The target is ATP synthase subunit delta from a Magnetococcales bacterium.

Target sequence: MHSSTLAKRYASALADLAQDRSLLQKIGEDLRGFLSVLAATPEWRALVNNPTISREKQSKVVDVFLAKVETDPLTISFLKLLIQKRRMILIDDVVTAYTRIEEEHSGVITVRVSAPKPLIKAHEERLIKTLSTSTGKEVHLDFELDPELLGGMIVRIGSVMMDYSVRGQLNRLKAQLRG

Starting binder sequence: DSNLSKEERLKKLHPIFKKLNEAESKQMLKDAKEKGGSEEEIKELEKFLKMPMDLLEVFYIIELDWVRAEEAANQ

Co-folded model of the target and the binder:
């Protein structure tokens, strides 16, 4: 929980800076490229995540990555910030969170739907059509089965949650009657 | 009502939830105007508030399908 929340904060801050510089996609590509190198080189992953290794040595691993690809200075600064804070262990979660932010700004969005029962293909097509028409974007549905929902559905788009569950709507109706 | 079938309850709840969501949308617009939102910000909010109503209708259709399939399976 703590690491996922912290990773999202790092990703959001980086995305805001990248957006201001029209680099959102480029920074995302840089981050994913760095992860690919770490995945291909387990000894580098171990080195950047080991707190007994000096920050200087960890920074040299980043420099070696930079020598292999054309990397934006913002990505360089960000990776070195993670090294300074001893938070490189978060890099996978940061890149995952950053990629979701990229999707929100592209022509494709991921919409998470929680429902008490599975959707058949016709249901998915109807939801995708409605959501695409409303958002003006191509929609990828990420379905989650939640049997504890007694009725209705919950929709999440990025940080926005729309609660159309029967329980959620009855609770809002009750609150509205109070004023 | 506890004596109603699941389909009957869903059919009775749908117009109530529709009115609830319409009232919530109306209140959100009123609050935005009172906080001094620009006309452009108000227009964007109006466009956004159409999505909840469209989704509510789609979810109603899906829930009807689920209830009817469940009845067929349960005898």
């Amino acid at each position: 929980m703590h690491s996922s929340t912290l990773a999202k904060r790092y990703a959001s801050a980086l995305a805001d800076l990248a957006q201001d510089r029209s680099l959102l996609q480029k920074i995302g590509e840089d981050l994913r490229g760095f992860l690919s190198v770490l995945a291909a080189t387990p000894e580098w992953r171990a080195l950047v995540n080991n707190p007994t290794i000096s920050r200087e040595k960890q920074s040299k691993v980043v420099d070696v990555f930079l020598a292999k690809v054309e990397t934006d200075p913002l990505t360089i600064s960000f990776l070195k910030l993670l090294i300074q804070k001893r938070r490189m262990i978060l890099i996978d979660d940061v890149v995952t969170a950053y990629t979701r932010i990229e999707e929100e700004h592209s022509g494709v969005i991921t919409v998470r739907v929680s429902a008490p029962k599975p959707l058949i293909k016709a249901h998915e097509e109807r939801l995708i059509k409605t959501l695409s028409t409303s958002t003006g974007k191509e929609v990828h549905l990420d379905f989650e089965l939640d049997p504890e929902l007694l009725g209705g559905m919950i929709v999440r788009i990025g940080s926005v949650m729309m609660d159309y569950s029967v329980r959620g709507q009855l609770n809002r109706l009750k609150a509205q009657l109070r004023g | 009502d506890s004596n109603l079938s699941k389909e009957e309850r869903l059919k009775k709840l749908h117009p109530i939830f529709k009115k609830l969501n319409e009232a919530e949308s109306k209140q959100m617009l009123k609050d935005a105007k009172e906080k001094g939102g620009s006309e452009e910000e108000i227009k964007e909010l109006e466009k956004f508030l159409k999505m909840p109503m469209d989704l509510l209708e789609v979810f109603y259709i899906i829930e009807l399908d689920w209830v009817r399939a469940e009845e067929a399976a349960n005898q």

All structures and effects described here are a structural model's predictions, plausible but untested by experiment.

## Variant 1: L56P

L56, in the binder's second helix, only grazes target Y164 and Q169. Here's the takeaway for L56P: predicted binding deteriorates. The model cannot place this variant reliably. Proline lacks the backbone NH that a helix needs, so it probably distorts this one.

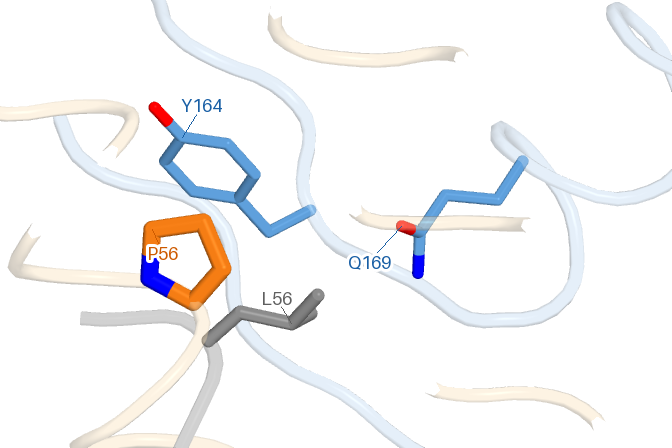
L56P near target Y164 and Q169, with the old side chain gray, the new one orange and target residues blue. These views use one predicted model apiece and draw its polar contacts as dashes; the description keeps to bonds found in a majority of the models.

## Variant 2: L55K

Its neighbor L55 nestles among target T130, L131, M162 and Y164. Set against the running best, L55K is predicted to be a far weaker binder. No dependable pose emerges, likely because burying a charge among these largely nonpolar side chains is costly.

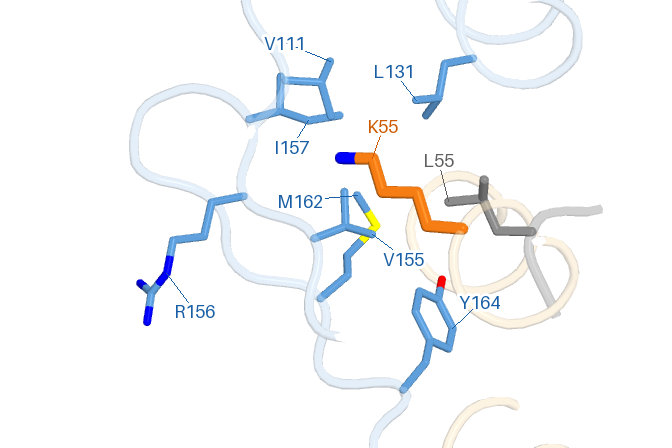
L55K overlaid on the earlier design's pose, with target L131, I157, M162 and Y164.

## Variant 3: L20W

In the first helix, L20 rests against target Q169, R172 and L173. Adding L20W should make binding weaker. The binding geometry becomes uncertain; tryptophan may be too bulky here.

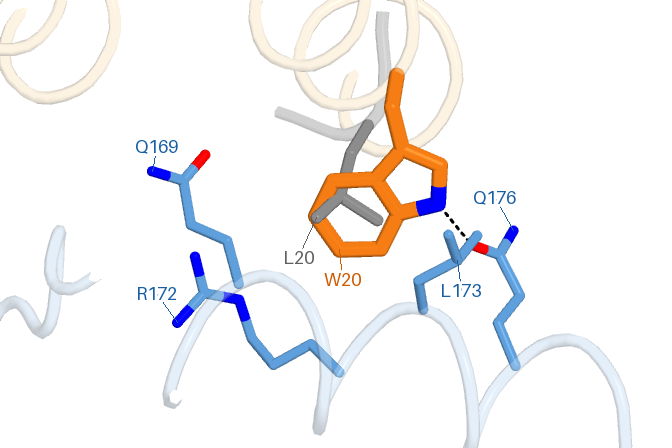
L20W with target Q169, R172, L173 and Q176.

## Variant 4: L55I/E63A

This pair alters L55, in its nonpolar pocket, and second-helix E63, which hydrogen-bonds to the backbone of target G152. Predicted affinity for L55I/E63A is compromised, and the pose is unreliable. Isoleucine branches closer to the backbone than leucine, and alanine cannot make the side-chain hydrogen bond, so either could be responsible.

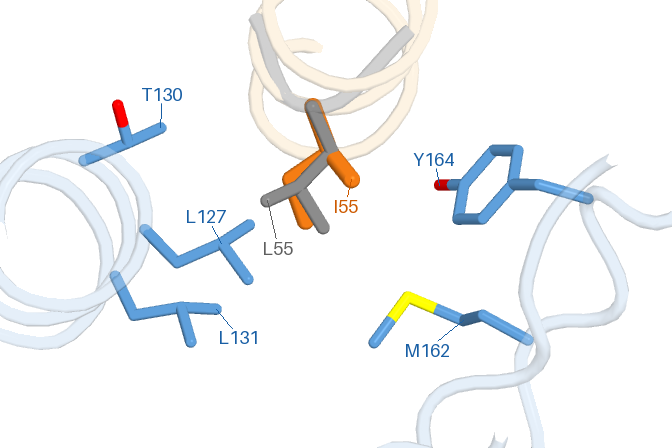
L55I overlaid on the earlier design's pose, with target T130, L131, M162 and Y164.

## Variant 5: L55W

Tryptophan now replaces the leucine lying against target L131, M162 and Y164. Once L55W is made, the binder is expected to grip more loosely than the running best. With no trustworthy pose, we can only infer that the pocket selects for shape as well as hydrophobicity.

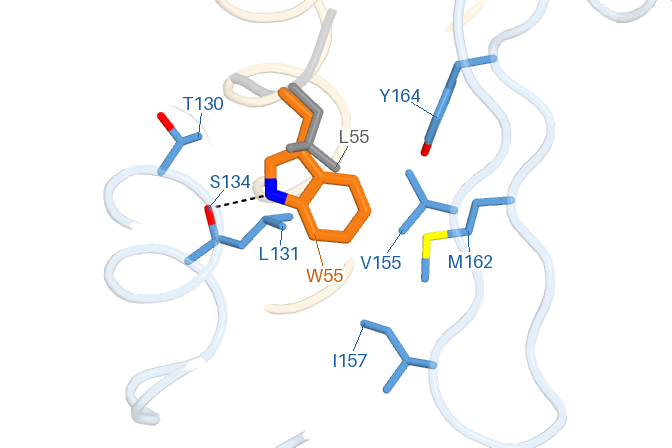
L55W with target L131, I157, M162 and Y164.

## Variant 6: F17Y

First-helix F17 contacts target V166, Q169 and L170. The takeaway for F17Y is that predicted binding holds steady. Tyrosine keeps only Q169, and binder L20 loses its contact with that residue, while binder P52 gains a backbone hydrogen bond to target Y164. These changes may offset one another, and F17 stays.

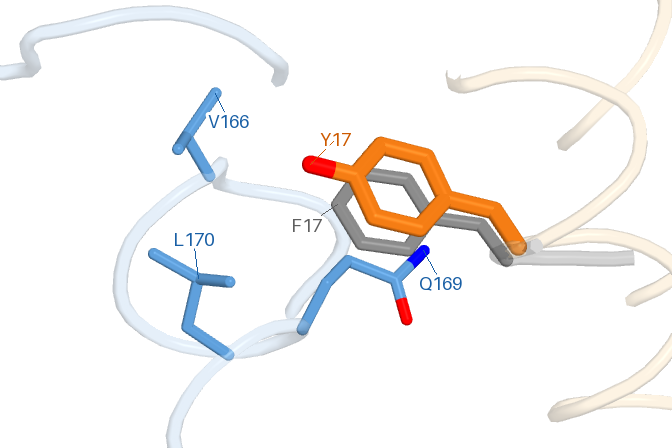
F17Y with target V166, Q169 and L170.

## Variant 7: L55W/E70Q

The tryptophan substitution at pocket residue L55 is paired with one at second-helix E70, which forms a salt bridge with target K117. Against the running best, L55W/E70Q is a weaker binder in the model, with no secure placement. L55W alone also fares poorly, so it may be explanation enough.

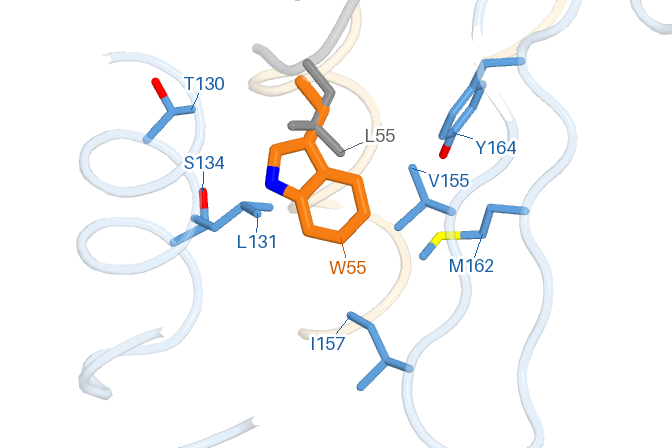
L55W, from the paired variant, with target L131, I157, M162 and Y164.

## Variant 8: W66I

Late in the second helix, W66 lies against target A115, P116, K117, L119 and M153 and hydrogen-bonds to the P118 backbone. Adding W66I should make binding much weaker. The model finds no convincing pose. Isoleucine offers neither the broad ring nor its NH donor, and both probably help anchor this end.

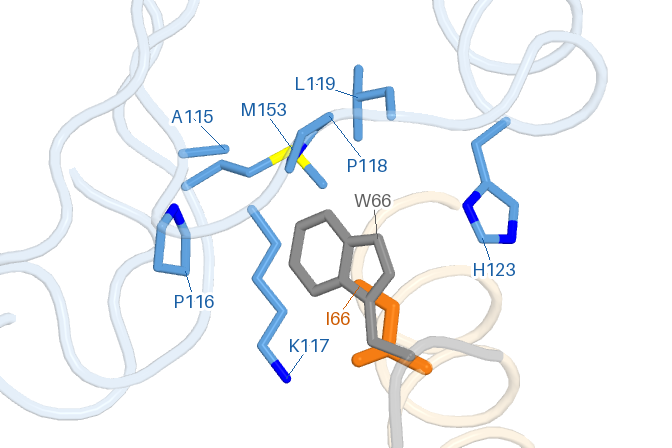
W66I with target A115, P116, K117, P118, L119 and M153.

## Variant 9: E70Q

This time E70, the salt-bridge partner of target K117, changes alone. Predicted affinity is essentially unaltered, and E70 is retained. Glutamine only brushes K117, suggesting that the bridge adds little, as is common where water competes for the charges. This also points to L55W as the trouble in variant 7.

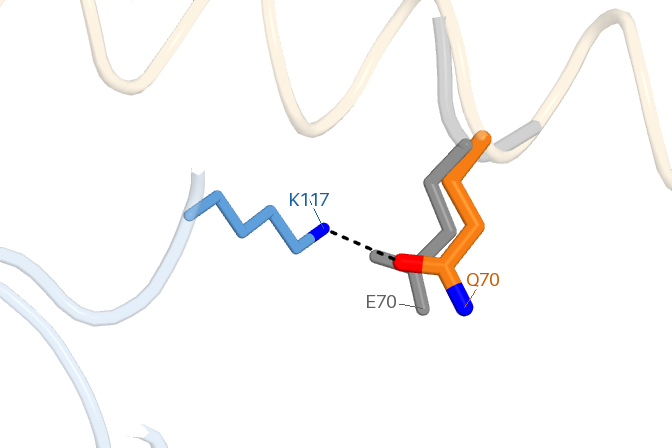
E70Q with target K117.

## Variant 10: V58D

Second-helix V58 sits against target R126, L127 and T130. Once V58D is made, the binder is predicted to grip more tightly, and this becomes the running best. Aspartate still touches R126 and L127, but adds a salt bridge to R126 and a hydrogen bond to T130. Binder P52 also gains the backbone hydrogen bond to target Y164. The likely lesson is that valine left nearby polar partners unused.

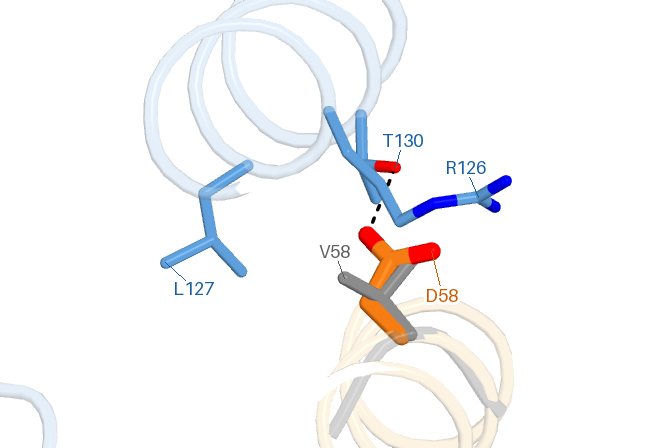
V58D with target R126, L127 and T130.

## Variant 11: L56A

Alanine replaces L56, which makes only glancing contact with target Y164 and Q169. The takeaway for L56A is that predicted binding deteriorates. A56 settles against Y164, and binder P52 and E63 gain packing on target M162 and G152, respectively. In the first helix, however, L20 and N21 lose their contacts with target Q169, and E24 stops packing against target R172. Leucine may help position the two helices on the target.

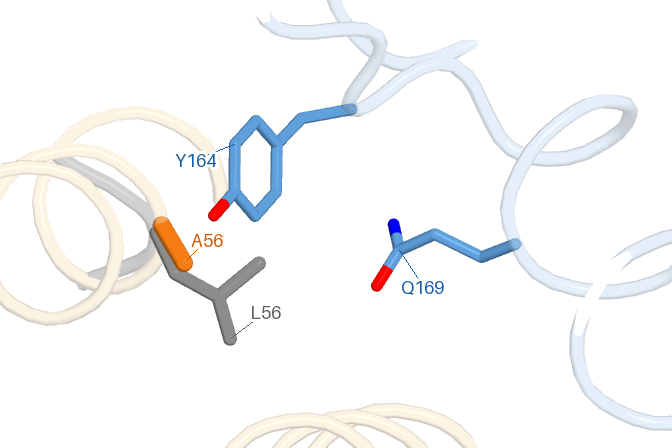
L56A with target Y164 and Q169.

## Variant 12: E63R

This substitution reverses the charge of E63, which hydrogen-bonds to the target G152 backbone. Set against the running best, E63R is predicted to bind far more weakly, and its placement is uncertain. Arginine is longer and cannot accept a hydrogen bond as glutamate does, so it may suit this loop in neither size nor chemistry.

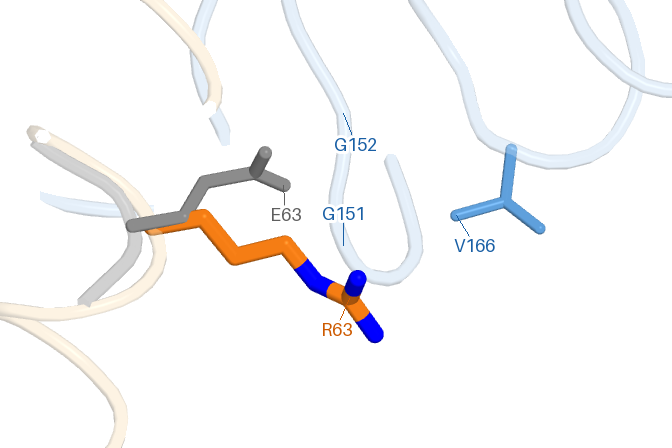
E63R with target G151, G152 and V166.

## Variant 13: I62H

Second-helix I62 packs against target H123, L127 and M153. Adding I62H should weaken binding greatly. No reliable pose results; a flat, polar ring is probably a poor replacement for isoleucine against leucine and methionine.

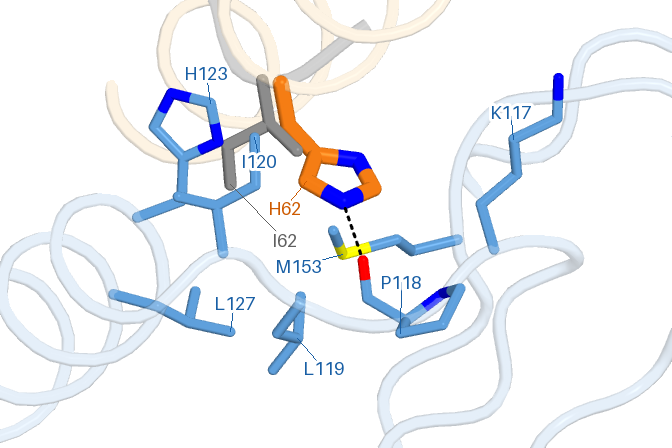
I62H with target L119, H123, L127 and M153.

## Variant 14: F59V

In the same helix, F59 reaches target L127, M153, V155 and Y164. Predicted affinity for F59V is improved, making it the running best. Valine gives up L127 and V155, keeps M153 and Y164, and picks up G152. Binder L56 now packs against target Y164, and binder E63 against G152. The smaller side chain may let the helix seat more snugly.

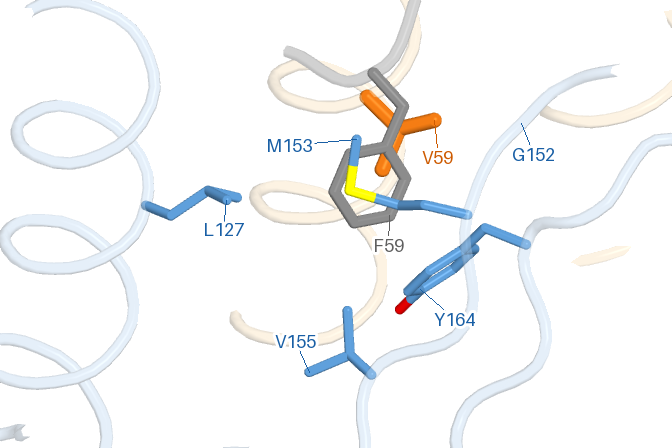
F59V with target L127, G152, M153, V155 and Y164.

## Variant 15: L20V/P52R

L20 contacts target Q169, R172 and L173, while second-helix P52 hydrogen-bonds through its backbone to target Y164. With L20V/P52R, the binder is expected to grip more tightly, and both substitutions carry forward. V20 trades Q169 for target Q176, adding a backbone hydrogen bond there. R52 keeps the Y164 bond and packs against target M162, although it comes close to the like charge of target R172. The new contacts plausibly outweigh that repulsion, but neither substitution can be credited separately.

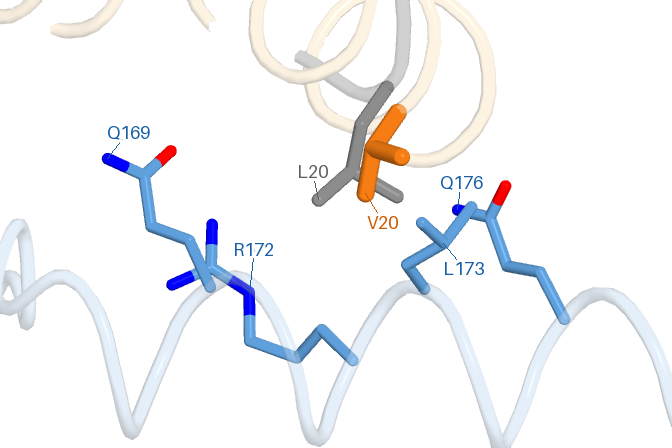
L20V with target Q169, R172, L173 and Q176.

## Variant 16: F48V/L56N

In the second helix, F48 covers target V160 and M162, and L56 leans on target Y164. The takeaway for F48V/L56N is that predicted binding deteriorates. V48 has no lasting target contact, while N56 still meets Y164. Binder M51 gains target I157, but binder N21 loses its hydrogen bond to target Q169, as it does with L56A. Either substitution could account for the decline.

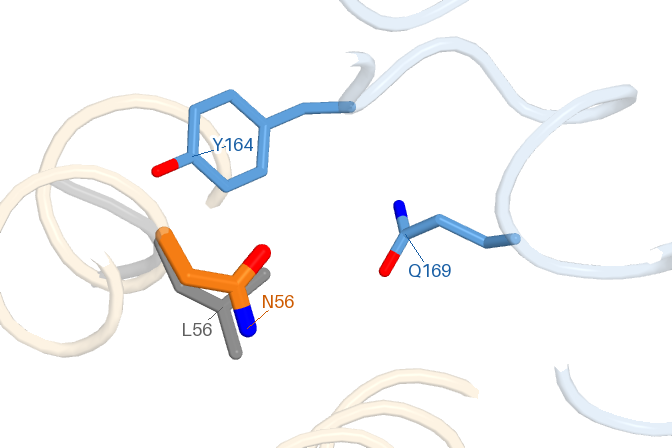
L56N with target Y164 and Q169.

## Variant 17: D54A/E63T

Second-helix D54 skims target T130, while E63 packs against target G152 and bonds to its backbone. In the model, D54A/E63T binds about as well as the running best, and is not kept. A54 remains marginal, T63 only grazes G152, and binder M51 gains target I157. The G152 bond thus seems dispensable here, hinting that E63R suffers from more than its loss.

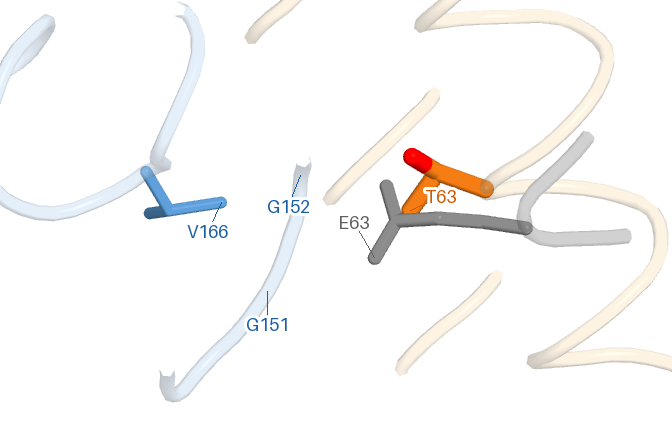
E63T with target G151, G152 and V166.

## Variant 18: D54A/I61A

D54, on the fringe of target T130, now changes together with second-helix I61, which rests on target R126. Adding D54A/I61A should make little difference to binding, and the running best stands. Both alanines preserve the earlier contacts, suggesting that neither larger side chain contributes much.

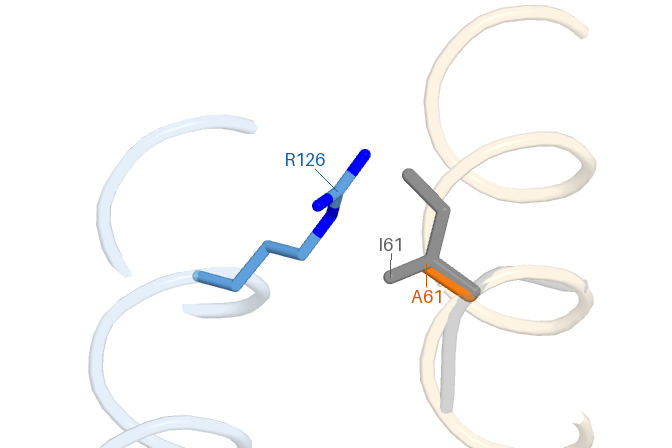
I61A with target R126.

## The final design

The best design overall is variant 15, carrying L20V/P52R/V58D/F59V. It is predicted to bind far better than the starting design, with a confidently modelled interface.

Final binder sequence: DSNLSKEERLKKLHPIFKKVNEAESKQMLKDAKEKGGSEEEIKELEKFLKMRMDLLEDVYIIELDWVRAEEAANQ

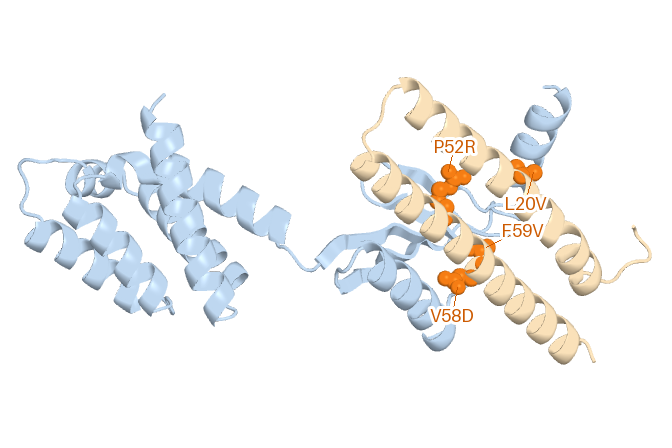
The final complex, with the target pale blue, the binder pale orange and side chains that differ from the start as orange spheres.

## What this target wants

The predictions favor a well-fitted nonpolar core on the binder's second helix: leucine at 55 against target L131, M162 and Y164; isoleucine at 62 against target L127 and M153; and tryptophan at 66 along the target's A115–P118 stretch. Valine beats phenylalanine at 59, and L56 is worth keeping despite its modest contact. Beside this core, aspartate at 58 suits target R126 and T130.

On the first helix, F17, N21 and E24 engage the target's Q169–R172 stretch. V20 and second-helix R52 are favored as a pair, while evidence for keeping F48 comes only from a double substitution. Binder positions 54, 61 and 70 appear tolerant, and 63 accepts threonine alongside D54A.

The predictions argue against proline or alanine at 56, tryptophan at 20 or 55, lysine at 55, histidine at 62, arginine at 63 and isoleucine at 66. Overall, they favor side chains sized to their sites, with polar groups placed where the target offers a partner.